Our target is ribonuclease VapC, a protein from Archaea.

The target chain reads: MRCLDSTFLIDLLKGDDAAAAKMRELESLGETVSLPAPCLAEVLLGAHFKGGDLLRDTLDVVARLDVLEVDAAVAGEAGRLGAELLRRGQSLPTTDLLIAAATRLSGQVLVTRDTDFARIPGLAIEGY

The starting binder, a small helical protein, reads: SREERELMRRQVNYAVTQYARLTPEEREIALAIVREAVRRLRAGDVRAAYELAEEVSREIKPLRPVFRPVHGLIRRGMGLRGLRRLREELERQ

Predicted structure:
């Protein structure tokens, strides 16, 4: 099972060839494709701000994705992870911690170009 | 390793929290599937257990939050240990 980040989804909506090829690959394999709720918020902010065709296209794409919720268990794991990274001098923004916690607890692979996620122990990462 | 076992336990605990959100009927189905996945793993049929968890995650939306970490545990090679612990925790519910 694969999980997208905000940058992947933005690249896909802008017509990036690598993102499009990766999405076709996942769909051809019958993979369930997920999106962490913090990423959904970031993408929809931009889509609603611009409106028009971008909003419609964004809503169409996210309707096919399985949204990973941020509940108390995910928030708690993000806090635990954040404290561990802070002790190592490797702190990350809370949104990145929430994305990583939701992905890792749900046993998924994060599809991203953001190298900051490499700081997260036990997070499976895949590029595009 | 010790870090992998700790992550396994966190994933199991997460699956338990998701199970607690199910209806009684959904819980009954989820537990039956976990028992079957354990049975397949004990028989050495890792692929069949993996495919079961993947199919449930794809086809039975209410159960998906429980079976996402299950699928991940099997992929990591922690399936038998993790799913036996999960089954035990769910049976206590």
């Amino acid at each position: 099972m694969r999980c997208l980040d905000s940058t992947f989804l933005i690249d896909l909506l802008k017509g990036d060839d690598a993102a499009a090829a990766k999405m076709r690959e996942l769909e051809s394999l019958g993979e369930t494709v997920s999106l962490p709720a913090p990423c959904l918020a970031e993408v929809l902010l931009g889509a609603h701000f611009k409106g028009g065709d971008l909003l419609r296209d964004t809503l169409d794409v996210v309707a096919r994705l399985d949204v990973l919720e941020v509940d108390a268990a995910v928030a708690g794991e993000a806090g635990r992870l954040g404290a561990e990274l802070l002790r190592r001098g490797q702190s990350l923004p809370t949104t990145d911690l929430l994305i990583a916690a939701a992905t890792r607890l749900s046993g998924q692979v994060l599809v991203t170009r953001d190298t900051d996620f490499a700081r997260i122990p036990g997070l499976a990462i895949e590029g595009y | 390793s010790r870090e992998e076992r700790e992550l396994m336990r966190r994933q199991v605990n997460y699956a338990v929290t998701q199970y607690a959100r199910l209806t009684p009927e959904e819980r009954e189905i989820a537990l039956a599937i976990v028992r079957e996945a354990v049975r397949r793993l004990r028989a050495g049929d890792v692929r069949a257990a993996y495919e079961l968890a993947e199919e449930v995650s794809r086809e039975i939306k209410p159960l998906r939050p429980v079976f996402r970490p299950v699928h991940g545990l099997i992929r990591r090679g922690m399936g038998l240990r993790g799913l036996r612990r999960l089954r035990e925790e769910l049976e206590r519910q």

Nothing here has been tested at the bench: a model computes all the structures and every effect on binding.

The first candidate makes two changes to the binder, Q11Y on helix 1 and R68N on helix 4. Seemingly, its affinity for the target is far lower than that of the template, which stays as it is. In the template, binder Gln11 hydrogen-bonds to the backbone of target Arg104 and rests on Leu105. Binder Arg68 forms a salt bridge with target Asp66 and lies against Met1, Leu68, Ser106 and Gln108. With both changed, the model no longer settles on a way for the binder to sit. One likely factor is that Asn is short and uncharged, so it cannot replace Arg's salt bridge.

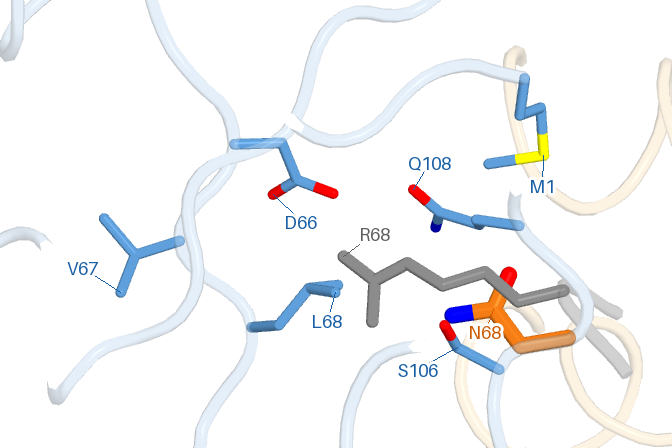
R68N beside target residues Met1, Asp66, Leu68, Ser106 and Gln108, with the old side chain in gray, the new one in orange and the target in blue. The close-ups each come from a single predicted structure, whose polar contacts are dashed; the text follows the consensus of the predictions, so the two can differ.

The next candidate carries R9E and Y14F on helix 1, and R68Y on helix 4. The variant's predicted affinity probably sinks far below the template's, so none of the three is kept. Binder Arg9 has no lasting contact to lose. Tyr14 lies over target Ala73, Val74, Leu105 and Ser106, and Arg68 holds Asp66. The binding pose becomes uncertain, so we cannot read new contacts. R68Y does remove a positive charge facing Asp66, which may contribute, but three changes at once leave the blame open.

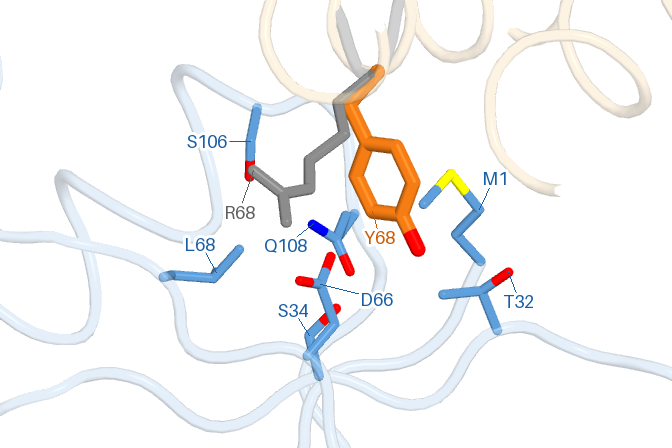
R68Y laid onto the earlier design's pose, near target residues Met1, Ser34, Asp66, Leu68, Ser106 and Gln108.

Now R58Q on helix 3 and G72D on helix 4. Per the model, this pair probably impairs recognition of the target severely, and the template stands. That is surprising from the contacts alone: binder Arg58 only grazes target Gly30 and Thr32, and binder Gly72 only brushes Gly107. Still, the model loses its grip on how the two proteins meet. Perhaps the larger, charged Asp is poorly tolerated where Gly sat close to the target, but the contacts do not settle it.

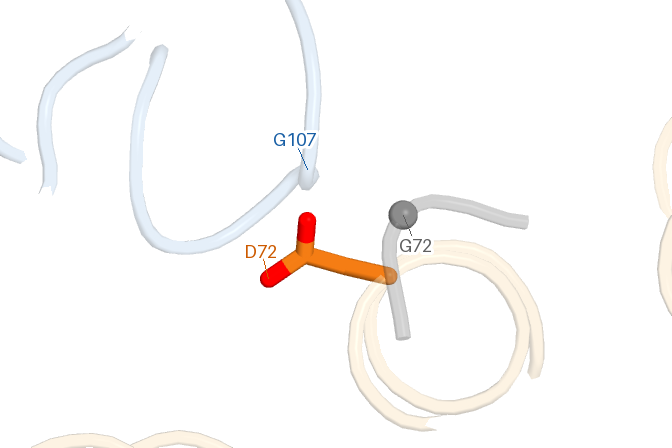
G72D on the binder, next to target residue Gly107.

This candidate combines Y14Q and Q18N on helix 1 with R68D on helix 4. Seemingly, its affinity for the target is far lower than the template's, and the changes are dropped. Before them, binder Tyr14 covers target Ala73, Val74, Leu105 and Ser106, Gln18 hydrogen-bonds to Asp71, and Arg68 pairs with Asp66. Afterwards no dependable arrangement emerges. R68D puts an acid where a base faced target Asp66, so repulsion is a reasonable suspicion, though the other two changes may share in the loss.

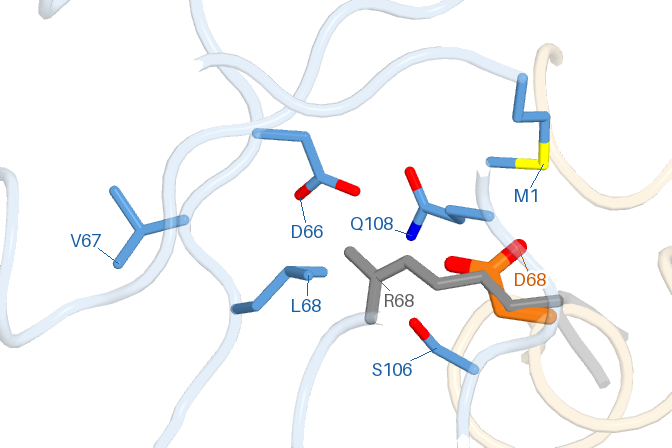
R68D laid onto the earlier design's pose, near target residues Met1, Asp66, Leu68, Ser106 and Gln108.

Two changes on helix 1 come next, L7I and R10Y. The variant's affinity probably sinks below the template's, by the model's account, and the template is unchanged. This time the pose holds, so we can compare. Binder Ile7 still rests on target Arg104, as Leu7 did. Tyr10 keeps its packing on Arg80 but gives up the salt bridge that Arg10 made with Glu77. Binder Tyr14, itself untouched, also loses its contact with Ser106. The missing charge pair at position 10 is the clearest candidate for the cause, although L7I is not ruled out.

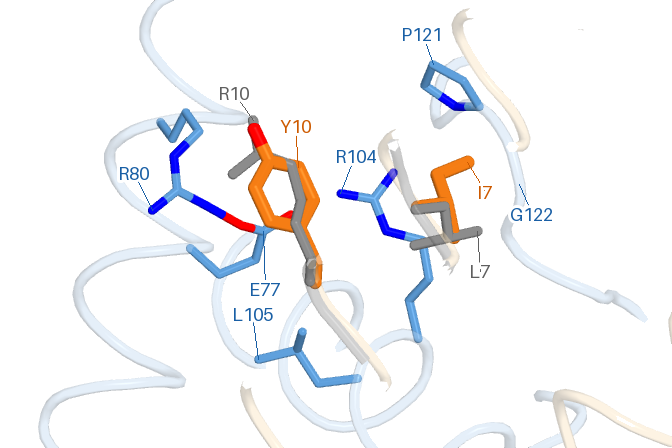
L7I and R10Y on the binder, near target residues Glu77, Arg80, Arg104, Leu105 and Gly122.

Here helix 4 takes both changes, R64F and R68H. Per the model, they probably impair recognition of the target badly, and neither is carried forward. In the template, binder Arg64 and Arg68 both form salt bridges with target Asp66. Arg68 also spreads over Met1, Leu68, Ser106 and Gln108. With the pair replaced, the predicted pose falls into doubt. Phe has no charge to offer Asp66, and His is at best a weaker base than Arg, so the acid may be left poorly matched.

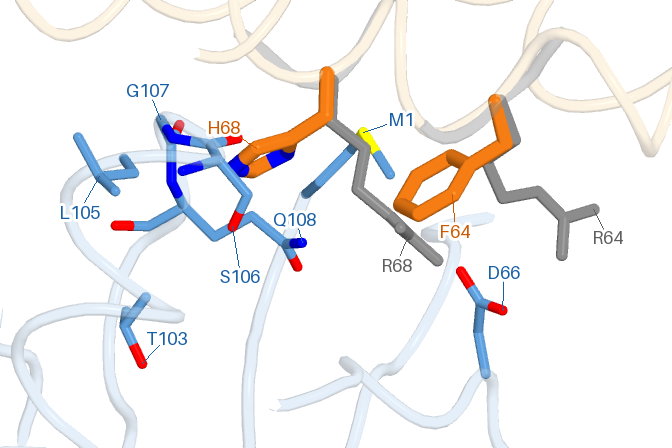
R64F and R68H laid onto the earlier design's pose, near target residues Met1, Asp66, Ser106 and Gln108.

Further along helix 4, the next candidate has R75N and R76L. Seemingly, its affinity for the target is lower than the template's, and both arginines stay. Binder Arg75 hydrogen-bonds to the backbone of target Gly107, and Arg76 does the same at Gly122. Neither Asn75 nor Leu76 makes a steady contact. Binder Tyr14 also loses touch with Ser106. A plausible reading is that Asn is too short to reach and Leu has no polar group to bond with; the two effects cannot be separated.

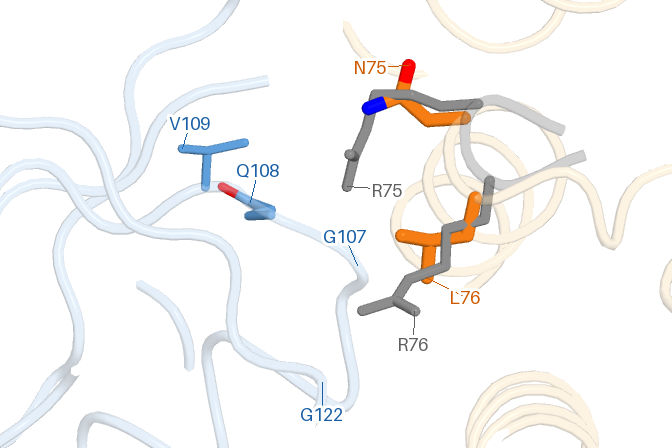
R75N and R76L on the binder, near target residues Gly107, Gln108, Val109 and Gly122.

We return to R10Y, this time alongside R68Q. The variant's predicted affinity probably sinks far below the template's, which therefore stays. Binder Arg10 normally pairs with target Glu77 while lying close to Arg80, a like charge. Binder Arg68 pairs with Asp66. Both replacements are neutral, so two salt bridges are put at risk together, and the model finds no pose it trusts. That double loss of charge pairing may explain the size of the drop.

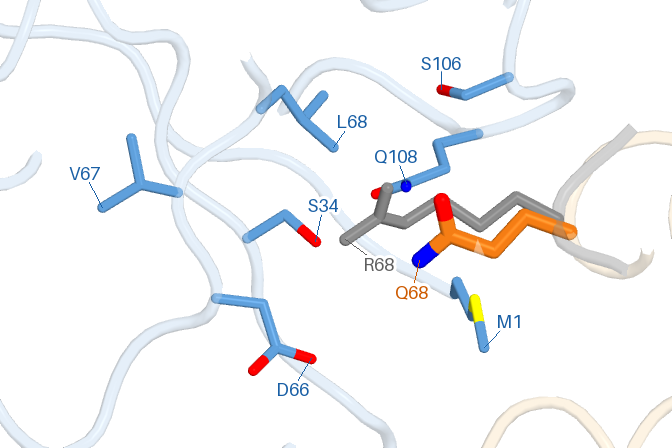
R68Q on the binder, near target residues Met1, Ser34, Asp66, Leu68, Ser106 and Gln108.

The next candidate changes R64Y and R68M, both on helix 4. Per the model, this probably impairs recognition of the target by a wide margin, and the template remains. The two binder arginines are the ones that share target Asp66. Met can be greasy against Met1 and Leu68, but it cannot pair with an acid, and Tyr carries no positive charge either. The binding pose is again unreliable, plausibly because nothing charged is left to answer Asp66.

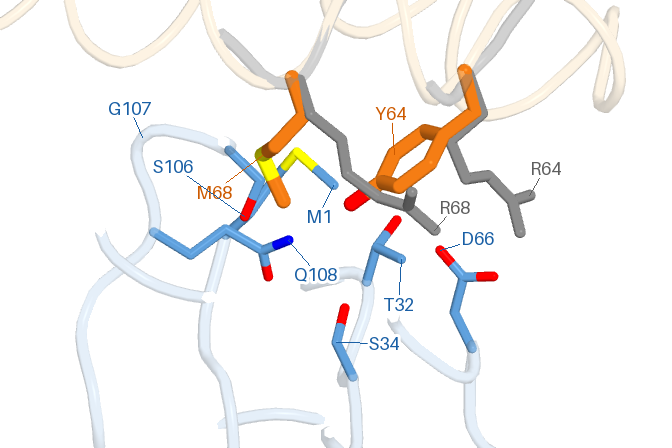
R64Y and R68M laid onto the earlier design's pose, near target residues Met1, Ser34, Asp66, Ser106 and Gln108.

Three arginines change in this one: R58S on helix 3, with R68Q and R75Q on helix 4. Seemingly, its affinity for the target is far lower than the template's, and all three arginines are retained. Binder Arg58 was only grazing target Gly30 and Thr32. Arg68 had its salt bridge with Asp66, and Arg75 its hydrogen bond to the backbone of Gly107. No trustworthy pose survives. Gln is polar but neutral, so it cannot restore the salt bridge at 68; how much each change costs remains unknown.

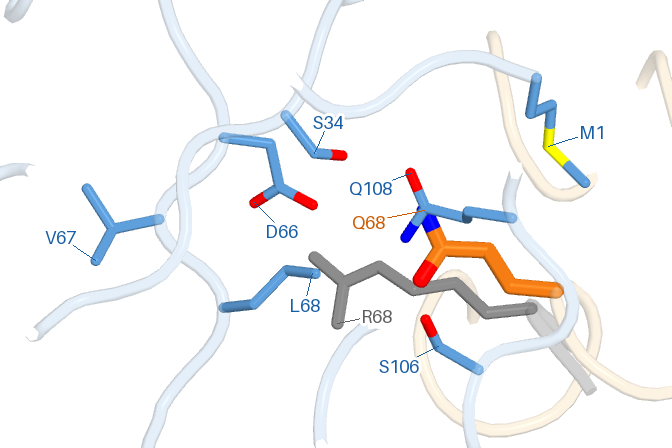
R68Q on the binder, near target residues Met1, Ser34, Asp66, Leu68, Ser106 and Gln108.

Next come T17S and R21K on helix 1, with R68Y on helix 4. The variant's predicted affinity probably rises above the template's, so all three changes carry forward. Binder Lys21 keeps a salt bridge with target Asp71 but drops the one Arg21 had with Glu69. Ser17 merely touches Ala73. Tyr68 swaps the salt bridge with Asp66 for a hydrogen bond, while resting on Met1, Asp66, Leu68 and Ser106. Binder Glu54 gains contact with Met1 and Glu31, though Tyr14 loses Ser106. Tyr may suit this spot because its ring covers the greasy residues while its hydroxyl still satisfies the acid. R68Y fell short in other company earlier, so we cannot credit it alone.

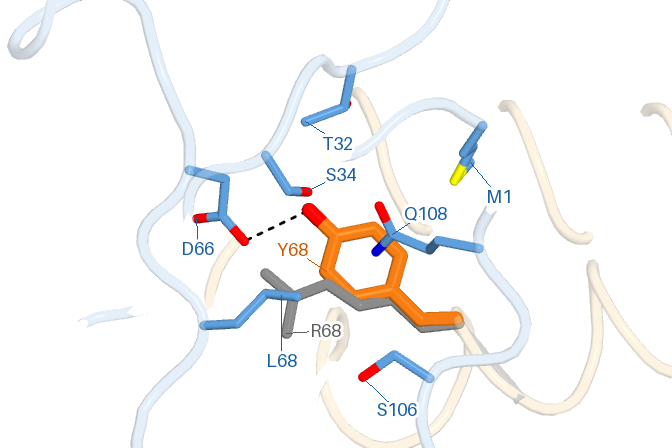
R68Y on the binder, near target residues Met1, Ser34, Asp66, Leu68, Ser106 and Gln108.

On that new template, two helix 3 positions change: Y50E and E54D. Per the model, the pair probably impairs recognition of the target, and it is not kept. Binder Tyr50 had a hydrogen bond to target Glu31, and Glu50 makes no steady contact. Asp54 stays against Met1 but no longer reaches Glu31. Placing another acid near Glu31 is an unpromising swap, since like charges repel, and that may be part of the loss.

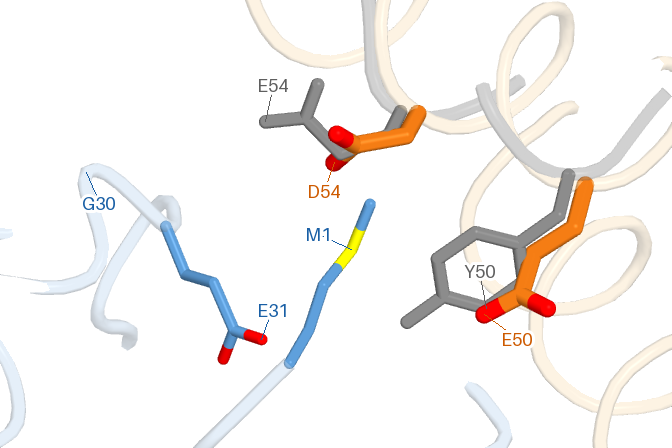
Y50E and E54D on the binder, near target residues Met1, Gly30 and Glu31.

This candidate brings together Q18I on helix 1, R58Y on helix 3 and Y68W on helix 4. Seemingly, its affinity for the target is far lower than the template's, and Tyr68 stays. Binder Trp68 still lies on target Met1, Asp66, Leu68 and Ser106, but without the hydrogen bond to Asp66. Ile18 loses the one Gln18 made to Asp71, and Tyr58 finds no steady partner. Glu54 also lets go of Met1 and Glu31, while Tyr14 regains Ser106. Two lost hydrogen bonds to target acids probably matter more than the packing that remains.

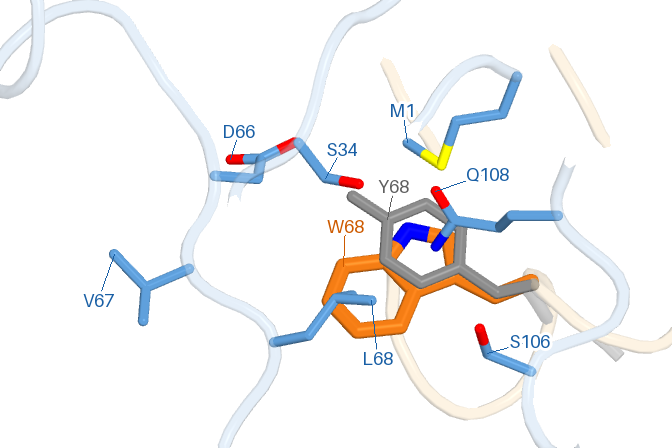
Y68W on the binder, near target residues Met1, Ser34, Asp66, Leu68, Ser106 and Gln108.

Now I33V on helix 2 and S57I on helix 3. The variant's affinity probably rises above the template's in the model, and both changes are carried forward. Binder residue 33 has no steady target contact before or after. Residue 57 sits on target Met1 in both versions, but Ile offers Met1 a larger, greasier surface than Ser, a likely help. Elsewhere, binder Tyr68 gains a hydrogen bond to Ser34 and contact with Gln108, while Glu54 no longer packs on Glu31. The two changes were not tried apart.

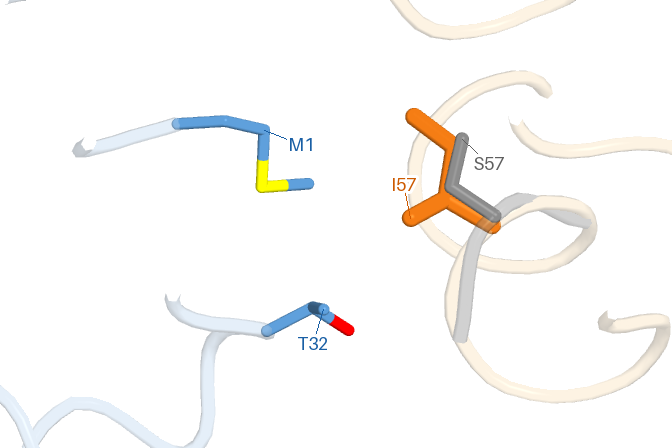
S57I on the binder, near target residues Met1 and Thr32.

Helix 1 is next, with L7Q and R10D. Per the model, these probably impair recognition of the target severely, and the template is untouched. Binder Leu7 rests on target Arg104 and Gly122. Arg10 pairs with Glu77, despite having Arg80 and Arg104 close by. After the changes, the model cannot place the binder with confidence. Asp at position 10 would set an acid facing Glu77, so repulsion in place of attraction is a fair guess, with L7Q as a possible accomplice.

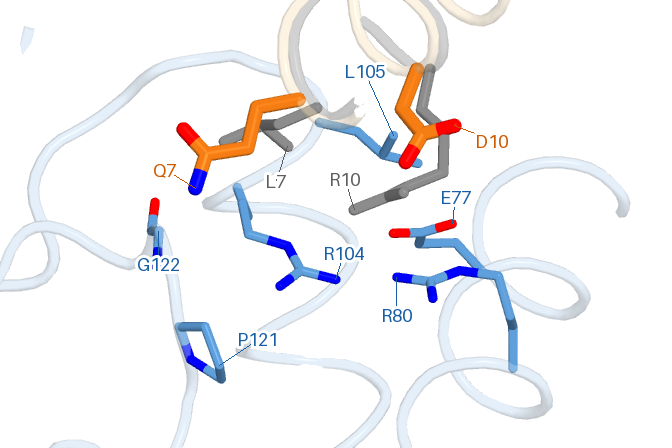
L7Q and R10D laid onto the earlier design's pose, near target residues Glu77, Arg80, Arg104 and Gly122.

The next candidate pairs L7R with Y14F, again on helix 1. Seemingly, its affinity for the target is far lower than the template's, and neither change is kept. Binder Leu7 lies against target Arg104 and Gly122; Tyr14 covers Ala73, Val74 and Leu105. The pose is lost. L7R points one positive charge toward another at Arg104, which could well hurt. What Y14F contributes cannot be told from this pairing.

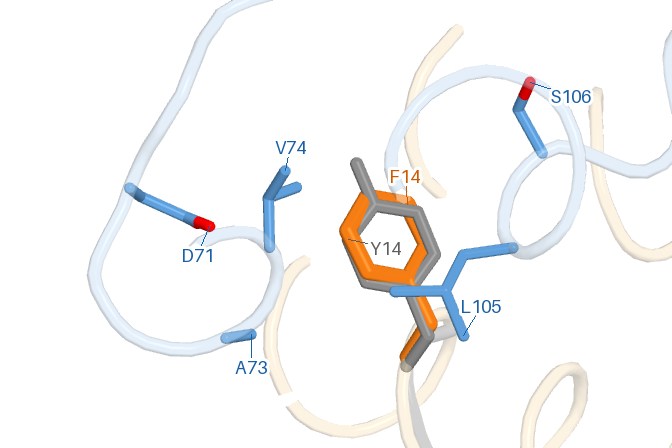
Y14F laid onto the earlier design's pose, near target residues Asp71, Ala73, Val74, Leu105 and Ser106.

Here we have E54D and R58K on helix 3, plus K61R on helix 4. The variant's predicted affinity probably sinks below the template's, which stays in place. Asp54 remains near target Glu31, a like charge, but loses the contact Glu54 had with Met1; the shorter side chain is a simple explanation. Binder Lys58 only skims Gly30 and Glu31, and Arg61 loses a faint touch on Asp66. Tyr68 also drops its hydrogen bond to Ser34.

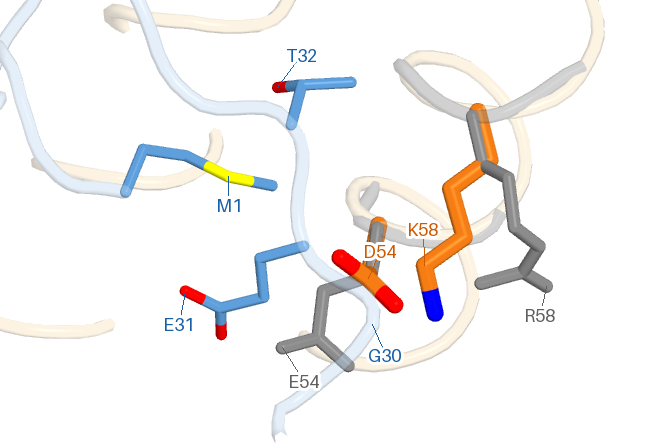
E54D and R58K on the binder, near target residues Met1, Gly30, Glu31 and Thr32.

Three changes follow: L7Q and Q11I on helix 1, and Y68R on helix 4. Per the model, they probably impair recognition of the target greatly, and the template holds. Binder Arg68 recovers a salt bridge with target Asp66, yet it gives up Met1, Gln108 and the hydrogen bond to Ser34. Gln7 loses Gly122. Ile11 only skims Arg104 and Leu105, without the hydrogen bond to the Arg104 backbone. Ile's lack of a polar group accounts for that last loss, but the overall drop belongs to the trio.

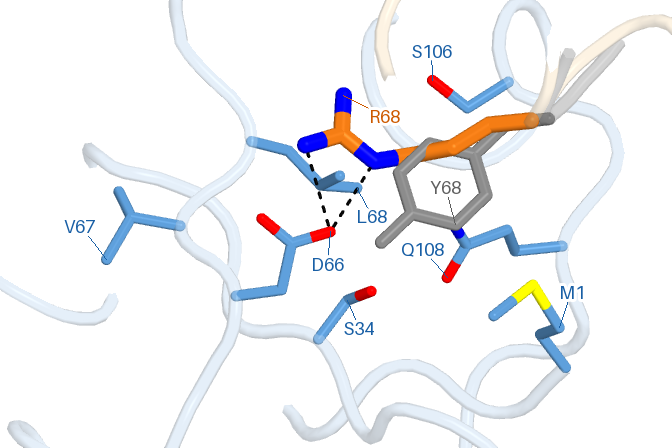
Y68R on the binder, near target residues Met1, Ser34, Asp66, Leu68, Ser106 and Gln108.

This candidate has Y14F and A20R, both on helix 1. Seemingly, its affinity for the target is higher than the template's, and both changes are taken up. Binder Phe14 keeps the same contacts as Tyr14, on target Ala73, Val74 and Leu105. Residue 20 has no steady contact either way. Phe is the greasier ring, which may suit these neighbors, but the contacts do not really explain the gain, and A20R could be contributing.

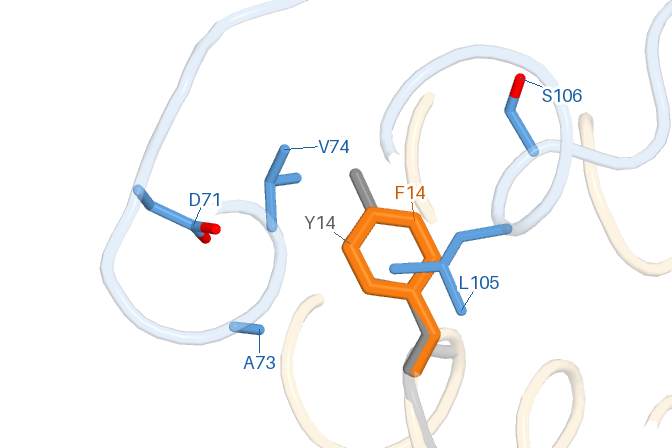
Y14F on the binder, near target residues Asp71, Ala73, Val74, Leu105 and Ser106.

That last candidate is the best overall, and its predicted affinity is far above that of the starting design. It carries T17S, R21K, R68Y, I33V, S57I, Y14F and A20R.

The final binder reads: SREERELMRRQVNFAVSQYRKLTPEEREIALAVVREAVRRLRAGDVRAAYELAEEVIREIKPLRPVFYPVHGLIRRGMGLRGLRRLREELERQ

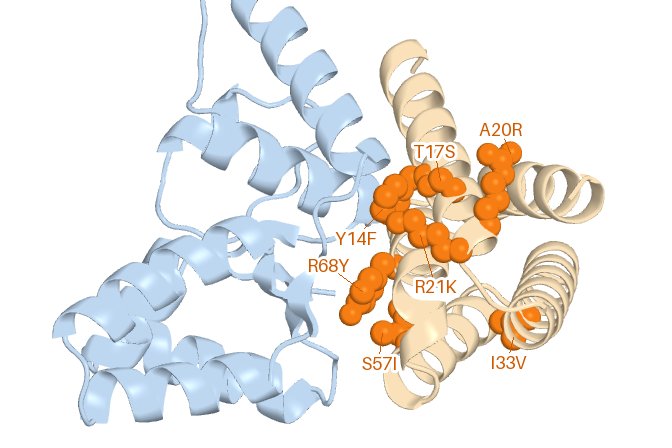
The whole final complex, with the target in pale blue, the binder in pale orange and the side chains that differ from the start as orange spheres.

So what does this target want from a binder? The predictions favor a helix 4 centered on position 68, where Tyr rests on target Met1, Leu68, Ser106 and Gln108 and hydrogen-bonds to Ser34 and Asp66. Every other residue tried there came in a losing combination, so the preference is strong but not isolated. Nearby, Arg64 gives Asp66 its positive partner, and Arg75 reaches the backbone of Gly107; replacements for either only appeared in weaker candidates.

On helix 1, the predictions favor a greasy Leu at 7, a positive Arg at 10 for Glu77, and Gln at 11 for the Arg104 backbone. They also favor an aromatic ring at 14 over Ala73, Val74 and Leu105, Gln at 18, and a base at 21 for Asp71. On helix 3, a greasy Ile at 57 suits Met1, and Glu at 54 looks safer than Asp.

As for what to avoid, the predictions speak against adding acids opposite Asp66, Glu77 or Glu31, against a positive charge at 7 facing Arg104, and against trading polar side chains that hold hydrogen bonds for greasy ones. Most of these lessons come from changes made together, so treat them as good first guesses, best checked one change at a time.